# Fitting a nanobody to phosphopantetheine adenylyltransferase

On this cyanobacterial phosphopantetheine adenylyltransferase, our nanobody covers the end of a helix, neighbouring strands and the loops around them. The surface mixes hydrophobic and charged side chains.

Target sequence: MTAAIALFGTSADPPTVGHGSILRWLGDRFEGVVVWVADNPFKQHRAPLPHRAAMMERAIADVRNPRVVLHQEFSRPRTVETLALVAARWPDRPLVLAVGTDVVGQIPSWYRAAEVLQRAELLVMPRAGVSLSPETVAQLEALGGKLHWASAEVPPVSSTGYRDRGDRASVIPSVAAYIEREGLY

Starting nanobody: QVQLQESGGGLVQPGGSLRLSCAASGFTVSTYSMGWFRQAPGKEREFVAASSPRSGSTNYADSVKGRFTISTDNAKNTVYLQMNSLNSGDTAVYYCAASNFGLFATRFGDDYAYWGQGTQVTVSS

In silico complex, binder last:
């Protein structure tokens, strides 16, 4: 029996104190936390991927937990592809995919969603003002999903709130300094 | 319906031993993370021990490590806490807890959804 690996993919555009809370919660519980910055070709990112990865490295450093590591080499356009790479790297470890409540409802439409759910159990991270319908939960379970609910308390901040309204309290000082230096947002 | 019932508490002299039992119903203990917590009067609830059969791991608070042992009897669907070399600092109400997320032996109380009523352990001279 081996400890599970937590998996957390995010756009990080920019990473917020909410991402930091999630990473701390995961690092306290899992012996390994694999993080990647998503590069979804169907999503409009405000910052280029190298900047988003650099900002995520700063957010991870602020967590001060060596279990939480950026593994950008595993990033692929489709989550099932990333899961396959992680499984190949650690073949005997159970995988747990950490997803926000706002994203979990989209999983049935993901490429090879049933395979995603076969490869990893889901850990639902809370998001303020967002809940899952019983119908969505039933749909995920019908695809073979095993759902767990994180006890994490995530601040009510978002990358969109930062980008649209300049909510400066939503990012940590090292990320804010990076954003200012590079002229982002 | 998930239920947990602790037993085995009582009065014991310093240096003595007790075994607490936690009978579980409504789930199989081998698929859950099982934990023991305690709360002394006027203090916050604190972690004692946890077991995750799925990961094969256990976790102990530093204050009890080497003296306490968590174990399970799957045939009886029961979790035990063997407490040896008891001292006055071990006086508390002891709670059994269960989490259906059984992939790690968590020390964090917020991860546990189900709790027993507690059993009193008193260590006095």
């Amino acid at each position: 029996m081996t400890a599970a690996i937590a998996l957390f993919g995010t756009s990080a555009d920019p990473p917020t104190v909410g991402h930091g809370s999630i990473l701390r919660w995961l690092g306290d519980r899992f012996e390994g936390v694999v993080v990647w910055v998503a590069d979804n070709p169907f999503k409009q990112h405000r910052a280029p991927l190298p900047h988003r990865a650099a900002m995520m490295e700063r957010a991870i450093a602020d967590v001060r937990n060596p279990r939480v590591v950026l593994h950008q080499e595993f990033s692929r356009p489709r989550t099932v592809e990333t899961l396959a790479l992680v499984a190949a790297r650690w073949p005997d470890r159970p995988l747990v995919l950490a997803v926000g409540t706002d994203v979990v409802g989209q999983i049935p439409s993901w490429y090879r969603a049933a395979e995603v759910l076969q490869r990893a159990e889901l850990l639902v991270m809370p998001r303020a003002g967002v809940s899952l319908s019983p119908e969505t939960v039933a749909q995920l379970e019908a695809l073979g999903g095993k759902l767990h609910w994180a006890s994490a308390e995530v601040p009510p901040v978002s990358s969109t709130g930062y980008r649209d309204r300049g909510d400066r309290a939503s990012v940590i000082p090292s990320v804010a300094a990076y954003i200012e230096r590079e002229g982002l947002y | 319906q998930v239920q947990l019932q602790e037993s085995g508490g009582g009065l014991v002299q310093p240096g003595g031993s007790l075994r607490l039992s936690c009978a579980a119903s409504g789930f199989t203990v081998s698929t859950y993370s099982m934990g023991w917590f305690r709360q002394a009067p006027g203090k916050e609830r604190e972690f004692v021990a946890a077991s995750s059969p799925r990961s094969g791991s256990t976790n102990y608070a530093d204050s009890v490590k080497g003296r306490f042992t968590i174990s399970t009897d799957n045939a009886k669907n029961t979790v035990y806490l063997q407490m040896n070399s008891l001292n006055s600092g071990d006086t508390a109400v002891y709670y059994c807890a269960a989490s259906n997320f059984g992939l790690f032996a968590t020390r964090f109380g917020d991860d546990y959804a189900y709790w027993g009523q507690g059993t009193q352990v008193t260590v006095s001279s």

Every structure and binding outcome here is computed, and nothing is measured. Each mutant is built from and compared with the reference, the best design so far. Numbering runs sequentially along each chain rather than following an antibody scheme.

## 1. Positions 55 and 110

Q: Binder S55, in CDR2, grazes target M1 and T2, while D110, in CDR3, grazes target S151. What happens with S to Q at position 55 and D to N at position 110?

A: The modelled interaction gets weaker. Q55 rests against target A3, and binder N110 and N100 gain backbone hydrogen bonds with target S151 and H148, respectively. These added contacts don't explain the decline.

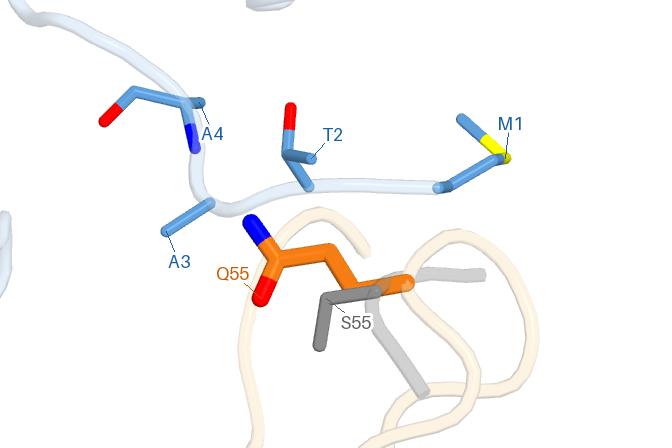
S to Q at position 55 near target M1 to A4, with the old side chain gray, the new one orange and target residues blue. Each close-up shows one of several predicted models, with close polar atoms joined by dashes; the text goes by what most predictions agree on, which may be fewer bonds.

## 2. Positions 103 and 104

Q: In CDR3, L103 lies against target A4, and F104 against target R29 and F30. What about L to R at position 103 with F to L at position 104?

A: This pair is expected to reduce affinity greatly, and the binder can't be placed reliably. Putting a charge at a hydrophobic contact and removing an aromatic ring could each be responsible.

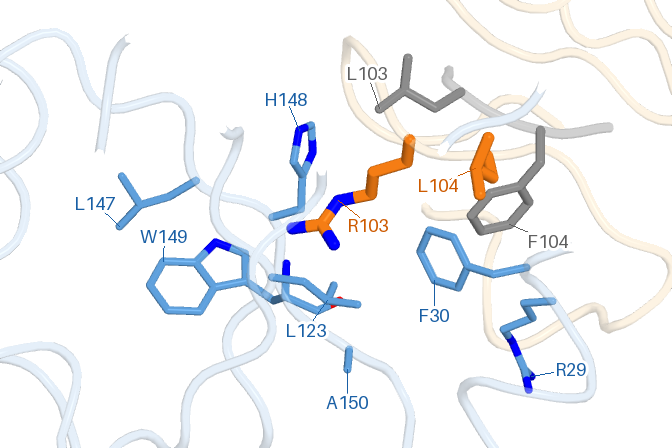
L to R at position 103 and F to L at position 104, overlaid on the earlier pose near target R29, F30 and L123.

## 3. Position 55

Q: Binder S55 only brushes target M1 and T2. What does S to V at position 55 do?

A: The modelled interaction gets stronger, and this mutant becomes the reference. V55 nestles against target A3, binder L103 gains target V96, and binder F104 gains target W25. A compact hydrophobic group in CDR2 may help CDR3 settle too.

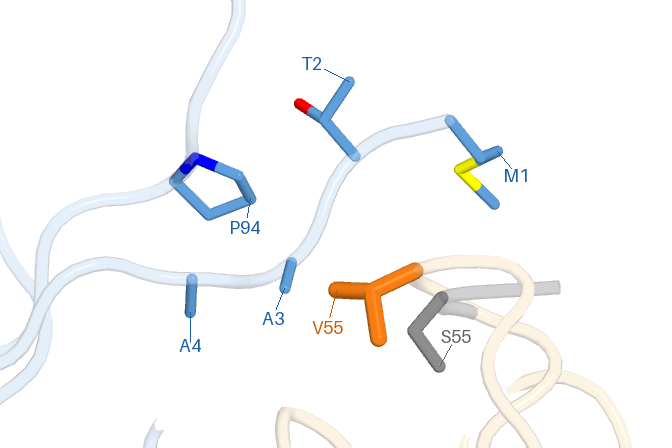
S to V at position 55, with target M1 to A4 and P94.

## 4. Position 54

Q: R54, in CDR2, forms a salt bridge with target E121. How does R to N at position 54 fare?

A: Predicted affinity falls sharply, and no dependable binding arrangement emerges. Asparagine is short and neutral, so losing the salt bridge is the likely cause.

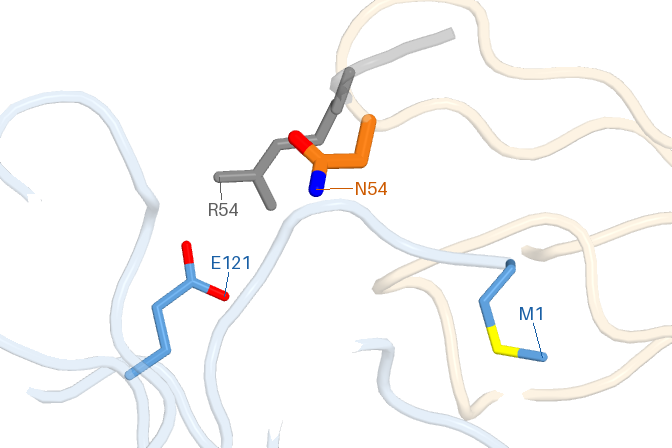
R to N at position 54, with target M1 and E121.

## 5. Position 54

Q: Starting again from binder R54 paired with target E121, what about R to Q at position 54?

A: The modelled interaction gets much weaker, with the binder's placement uncertain. Glutamine reaches further than asparagine and can hydrogen bond, which suggests that arginine's charge, or its full length, matters here.

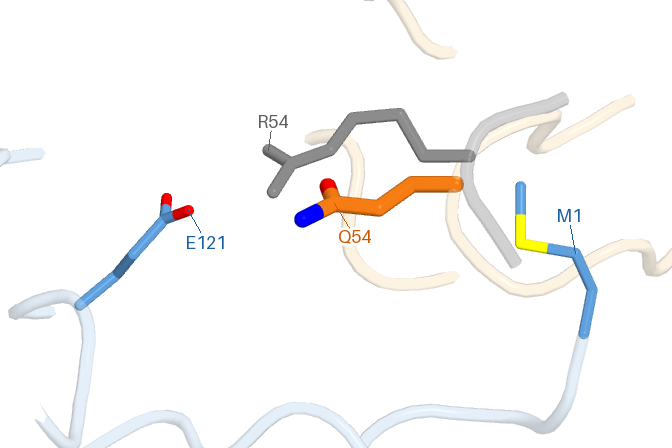
R to Q at position 54, overlaid on the earlier pose near target M1 and E121.

## 6. Position 110

Q: Binder D110 makes glancing contact with target S151. What comes of D to E at position 110?

A: The mutation is expected to enhance affinity and joins V55 in the reference. E110 forms a salt bridge with target R29 and sits against S151. The extra methylene probably brings the same negative charge within reach of a partner.

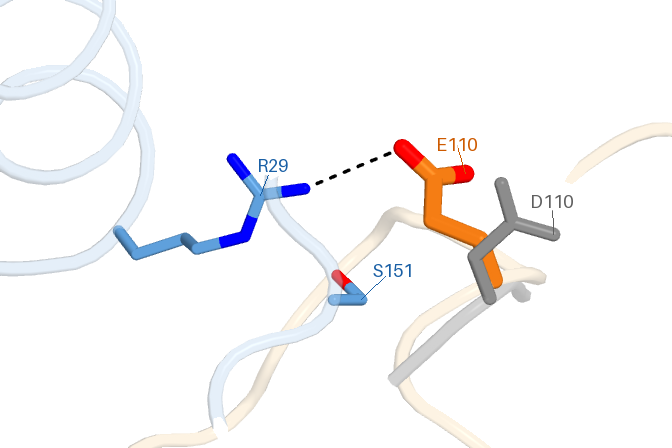
D to E at position 110, with target R29 and S151.

## 7. Position 55

Q: Binder V55 rests on target A3. What follows from V to Y at position 55?

A: The modelled interaction gets far weaker. Y55 meets target P94 and hydrogen bonds to E121, but the binder shifts. Among other changes, its F101 loses target V96, its L103 loses target E121, and its R54 approaches the like charge of target K146. The ring seems too bulky for the earlier fit.

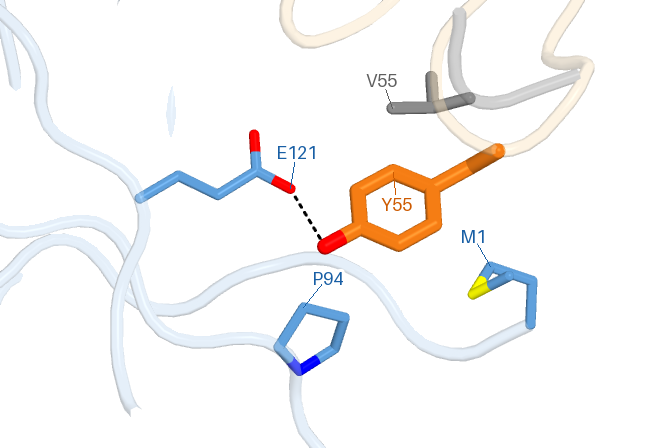
V to Y at position 55 near target M1, P94 and E121, with the old binder overlaid on the new pose.

## 8. Position 103

Q: Binder L103 now touches target V96 and E121. What is the effect of L to I at position 103?

A: It is expected to reduce affinity. I103 contacts target A4, P94 and V96, but no longer E121. The two side chains are the same size, so branching nearer the backbone probably suits this spot less well.

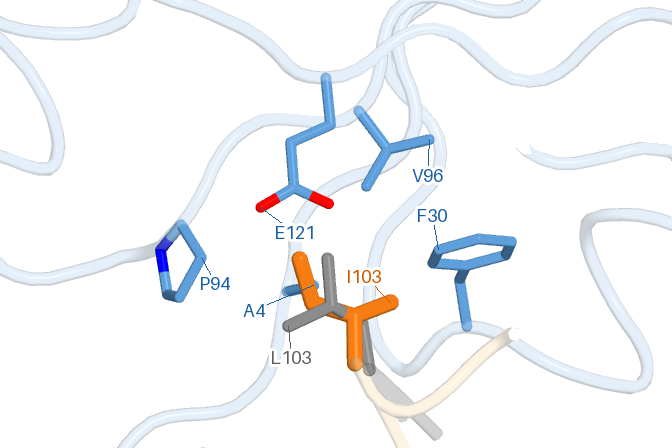
L to I at position 103, with target A4, P94, V96 and E121.

## 9. Positions 104 and 110

Q: Binder F104 lies against target W25, R29 and F30, while binder E110 pairs with R29 and touches S151. What about F to Y at position 104 plus E to Y at position 110?

A: Predicted binding weakens greatly, leaving no trustworthy placement. Losing the salt bridge is a plausible cause, though this mutant can't separate the two mutations.

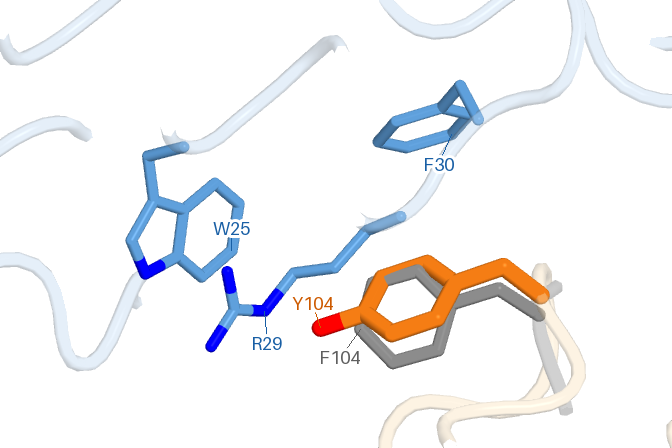
F to Y at position 104, with target W25, R29 and F30.

## 10. Positions 101 and 111

Q: In CDR3, F101 sits among target F30, V96, L123 and H148, while D111 forms a salt bridge with target R29 and a hydrogen bond with S151. How do F to L at position 101 and D to R at position 111 fare?

A: Together they are expected to reduce affinity steeply, and the complex's geometry becomes uncertain. Leucine may underfill the hydrophobic patch, arginine may repel target R29, or both.

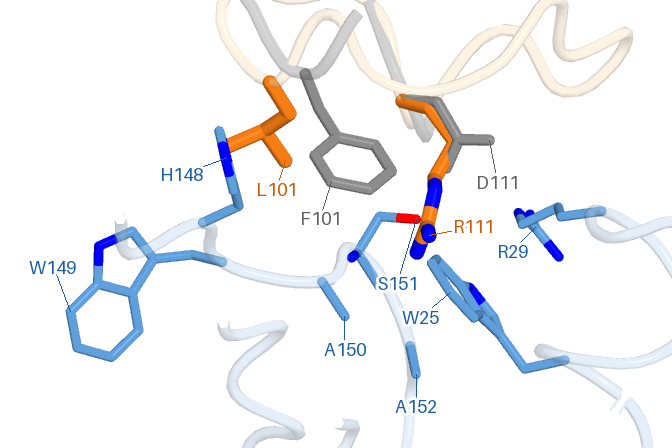
F to L at position 101 and D to R at position 111, overlaid on the earlier pose near target R29, H148 and S151.

## 11. Positions 104 and 105

Q: Binder F104 contacts target W25, R29 and F30, while binder A105 has no lasting partner. What happens with F to Y at position 104 and A to V at position 105?

A: The modelled interaction gets stronger, and both mutations enter the reference. Y104 keeps the same partners and V105 just brushes target R29, so the contacts don't clearly explain the gain. Tyrosine's fit here does suggest that position 110 is the trouble in mutant 9.

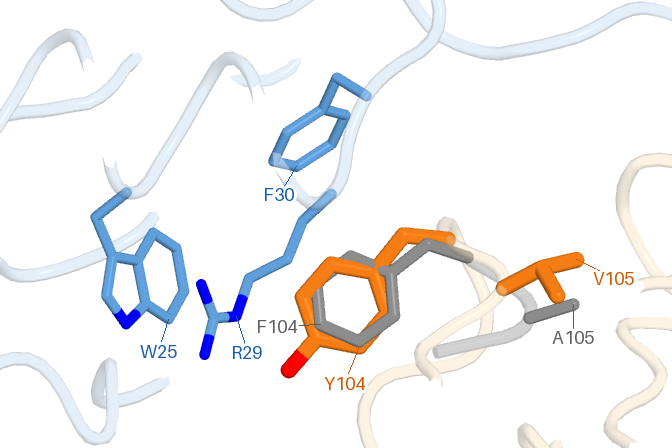
F to Y at position 104 and A to V at position 105, with target W25, R29 and F30.

## 12. Position 105

Q: Binder V105 lightly touches target R29. What does V to E at position 105 do?

A: Expected affinity drops sharply, with no reliable bound arrangement. Although target R29 is positive, its neighbour D28 is negative, and binder E110 and D111 already pair with R29. Another acid may bring more repulsion than attraction.

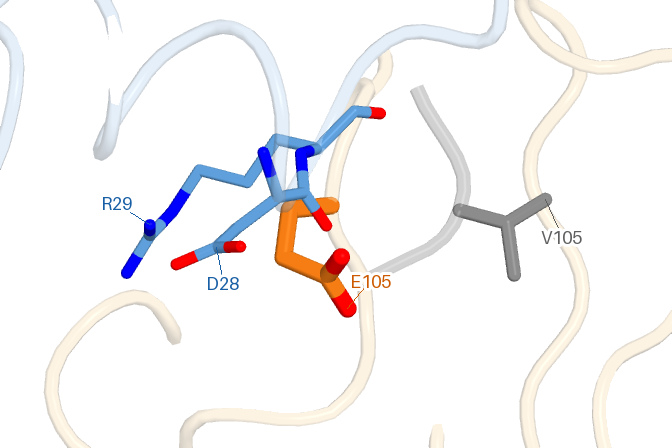
V to E at position 105, overlaid on the earlier pose near target D28 and R29.

## 13. Positions 55 and 57

Q: In CDR2, V55 rests on target A3 and S57 skims target E31. What about V to S at position 55 with S to T at position 57?

A: The modelled interaction gets weaker. S55 only grazes target M1, T2 and A3, and T57 grazes A3. Given mutant 3, losing valine's packing is the likely reason, while threonine's share is unknown.

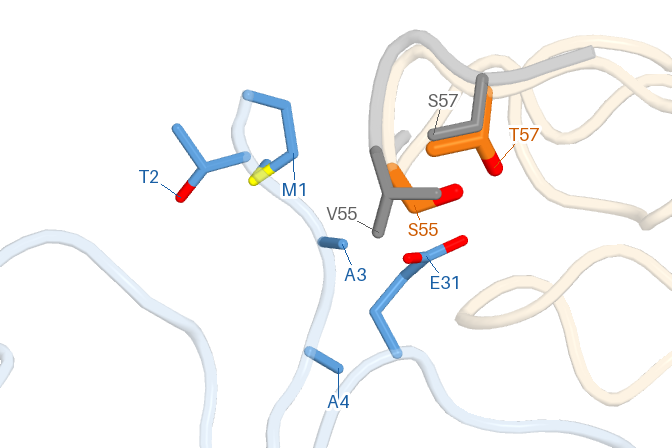
V to S at position 55 and S to T at position 57, with target M1 to A4 and E31.

## 14. Positions 57 and 101

Q: Binder S57 skims target E31, and binder F101 contacts target F30, V96, L123 and H148. What comes of S to G at position 57 and F to M at position 101?

A: The pair is expected to reduce affinity greatly. M101 keeps only target L123 and H148, G57 has no stable contact, and binder L103 loses a contact with target P94. Methionine probably can't replace the broad ring, though glycine may also loosen CDR2.

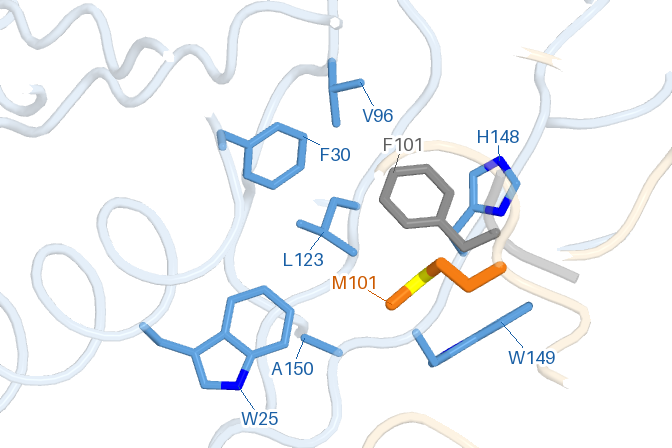
F to M at position 101, with target F30, V96, L123 and H148.

## 15. Position 104

Q: Binder Y104 lies against target W25, R29 and F30. How does Y to N at position 104 fare?

A: The modelled interaction gets weaker. N104 hydrogen bonds to the backbone of target R29, which apparently doesn't repay the lost aromatic packing.

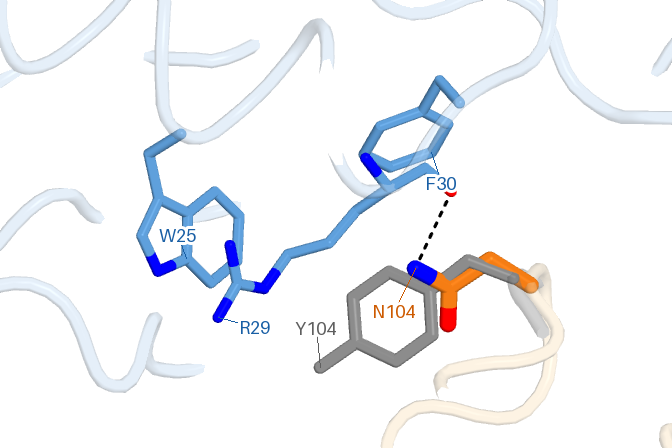
Y to N at position 104, with target W25, R29 and F30.

## What this target wants

The best design is mutant 11, predicted to bind far more strongly than the start. It carries S to V at position 55, F to Y at position 104, A to V at position 105 and D to E at position 110.

Final nanobody: QVQLQESGGGLVQPGGSLRLSCAASGFTVSTYSMGWFRQAPGKEREFVAASSPRVGSTNYADSVKGRFTISTDNAKNTVYLQMNSLNSGDTAVYYCAASNFGLYVTRFGEDYAYWGQGTQVTVSS

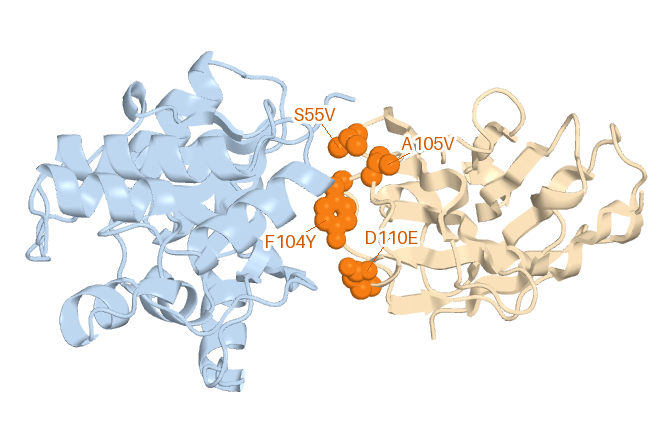
The final complex, with the target pale blue, the binder pale orange and side chains that differ from the start as orange spheres.

The predictions favor a hydrophobic CDR3 core. Binder F101 covers target F30, V96, L123 and H148, and an aromatic ring at 104 covers target W25, R29 and F30. Leucine is preferred to isoleucine at 103. Binder F108, never varied, lies against target D28 and R29.

Around that core, they favor complementary charges: binder R54 for target E121, and binder E110 and D111 for target R29. At binder position 55, compact valine suits target A3 best among the residues tried.

They disfavor neutral amides at 54, a bulky ring at 55, a small polar residue at 104 and an acid at 105. Arginine at 103 or 111, tyrosine at 110 and loss of the ring at 101 also look risky, although each appears only alongside another mutation.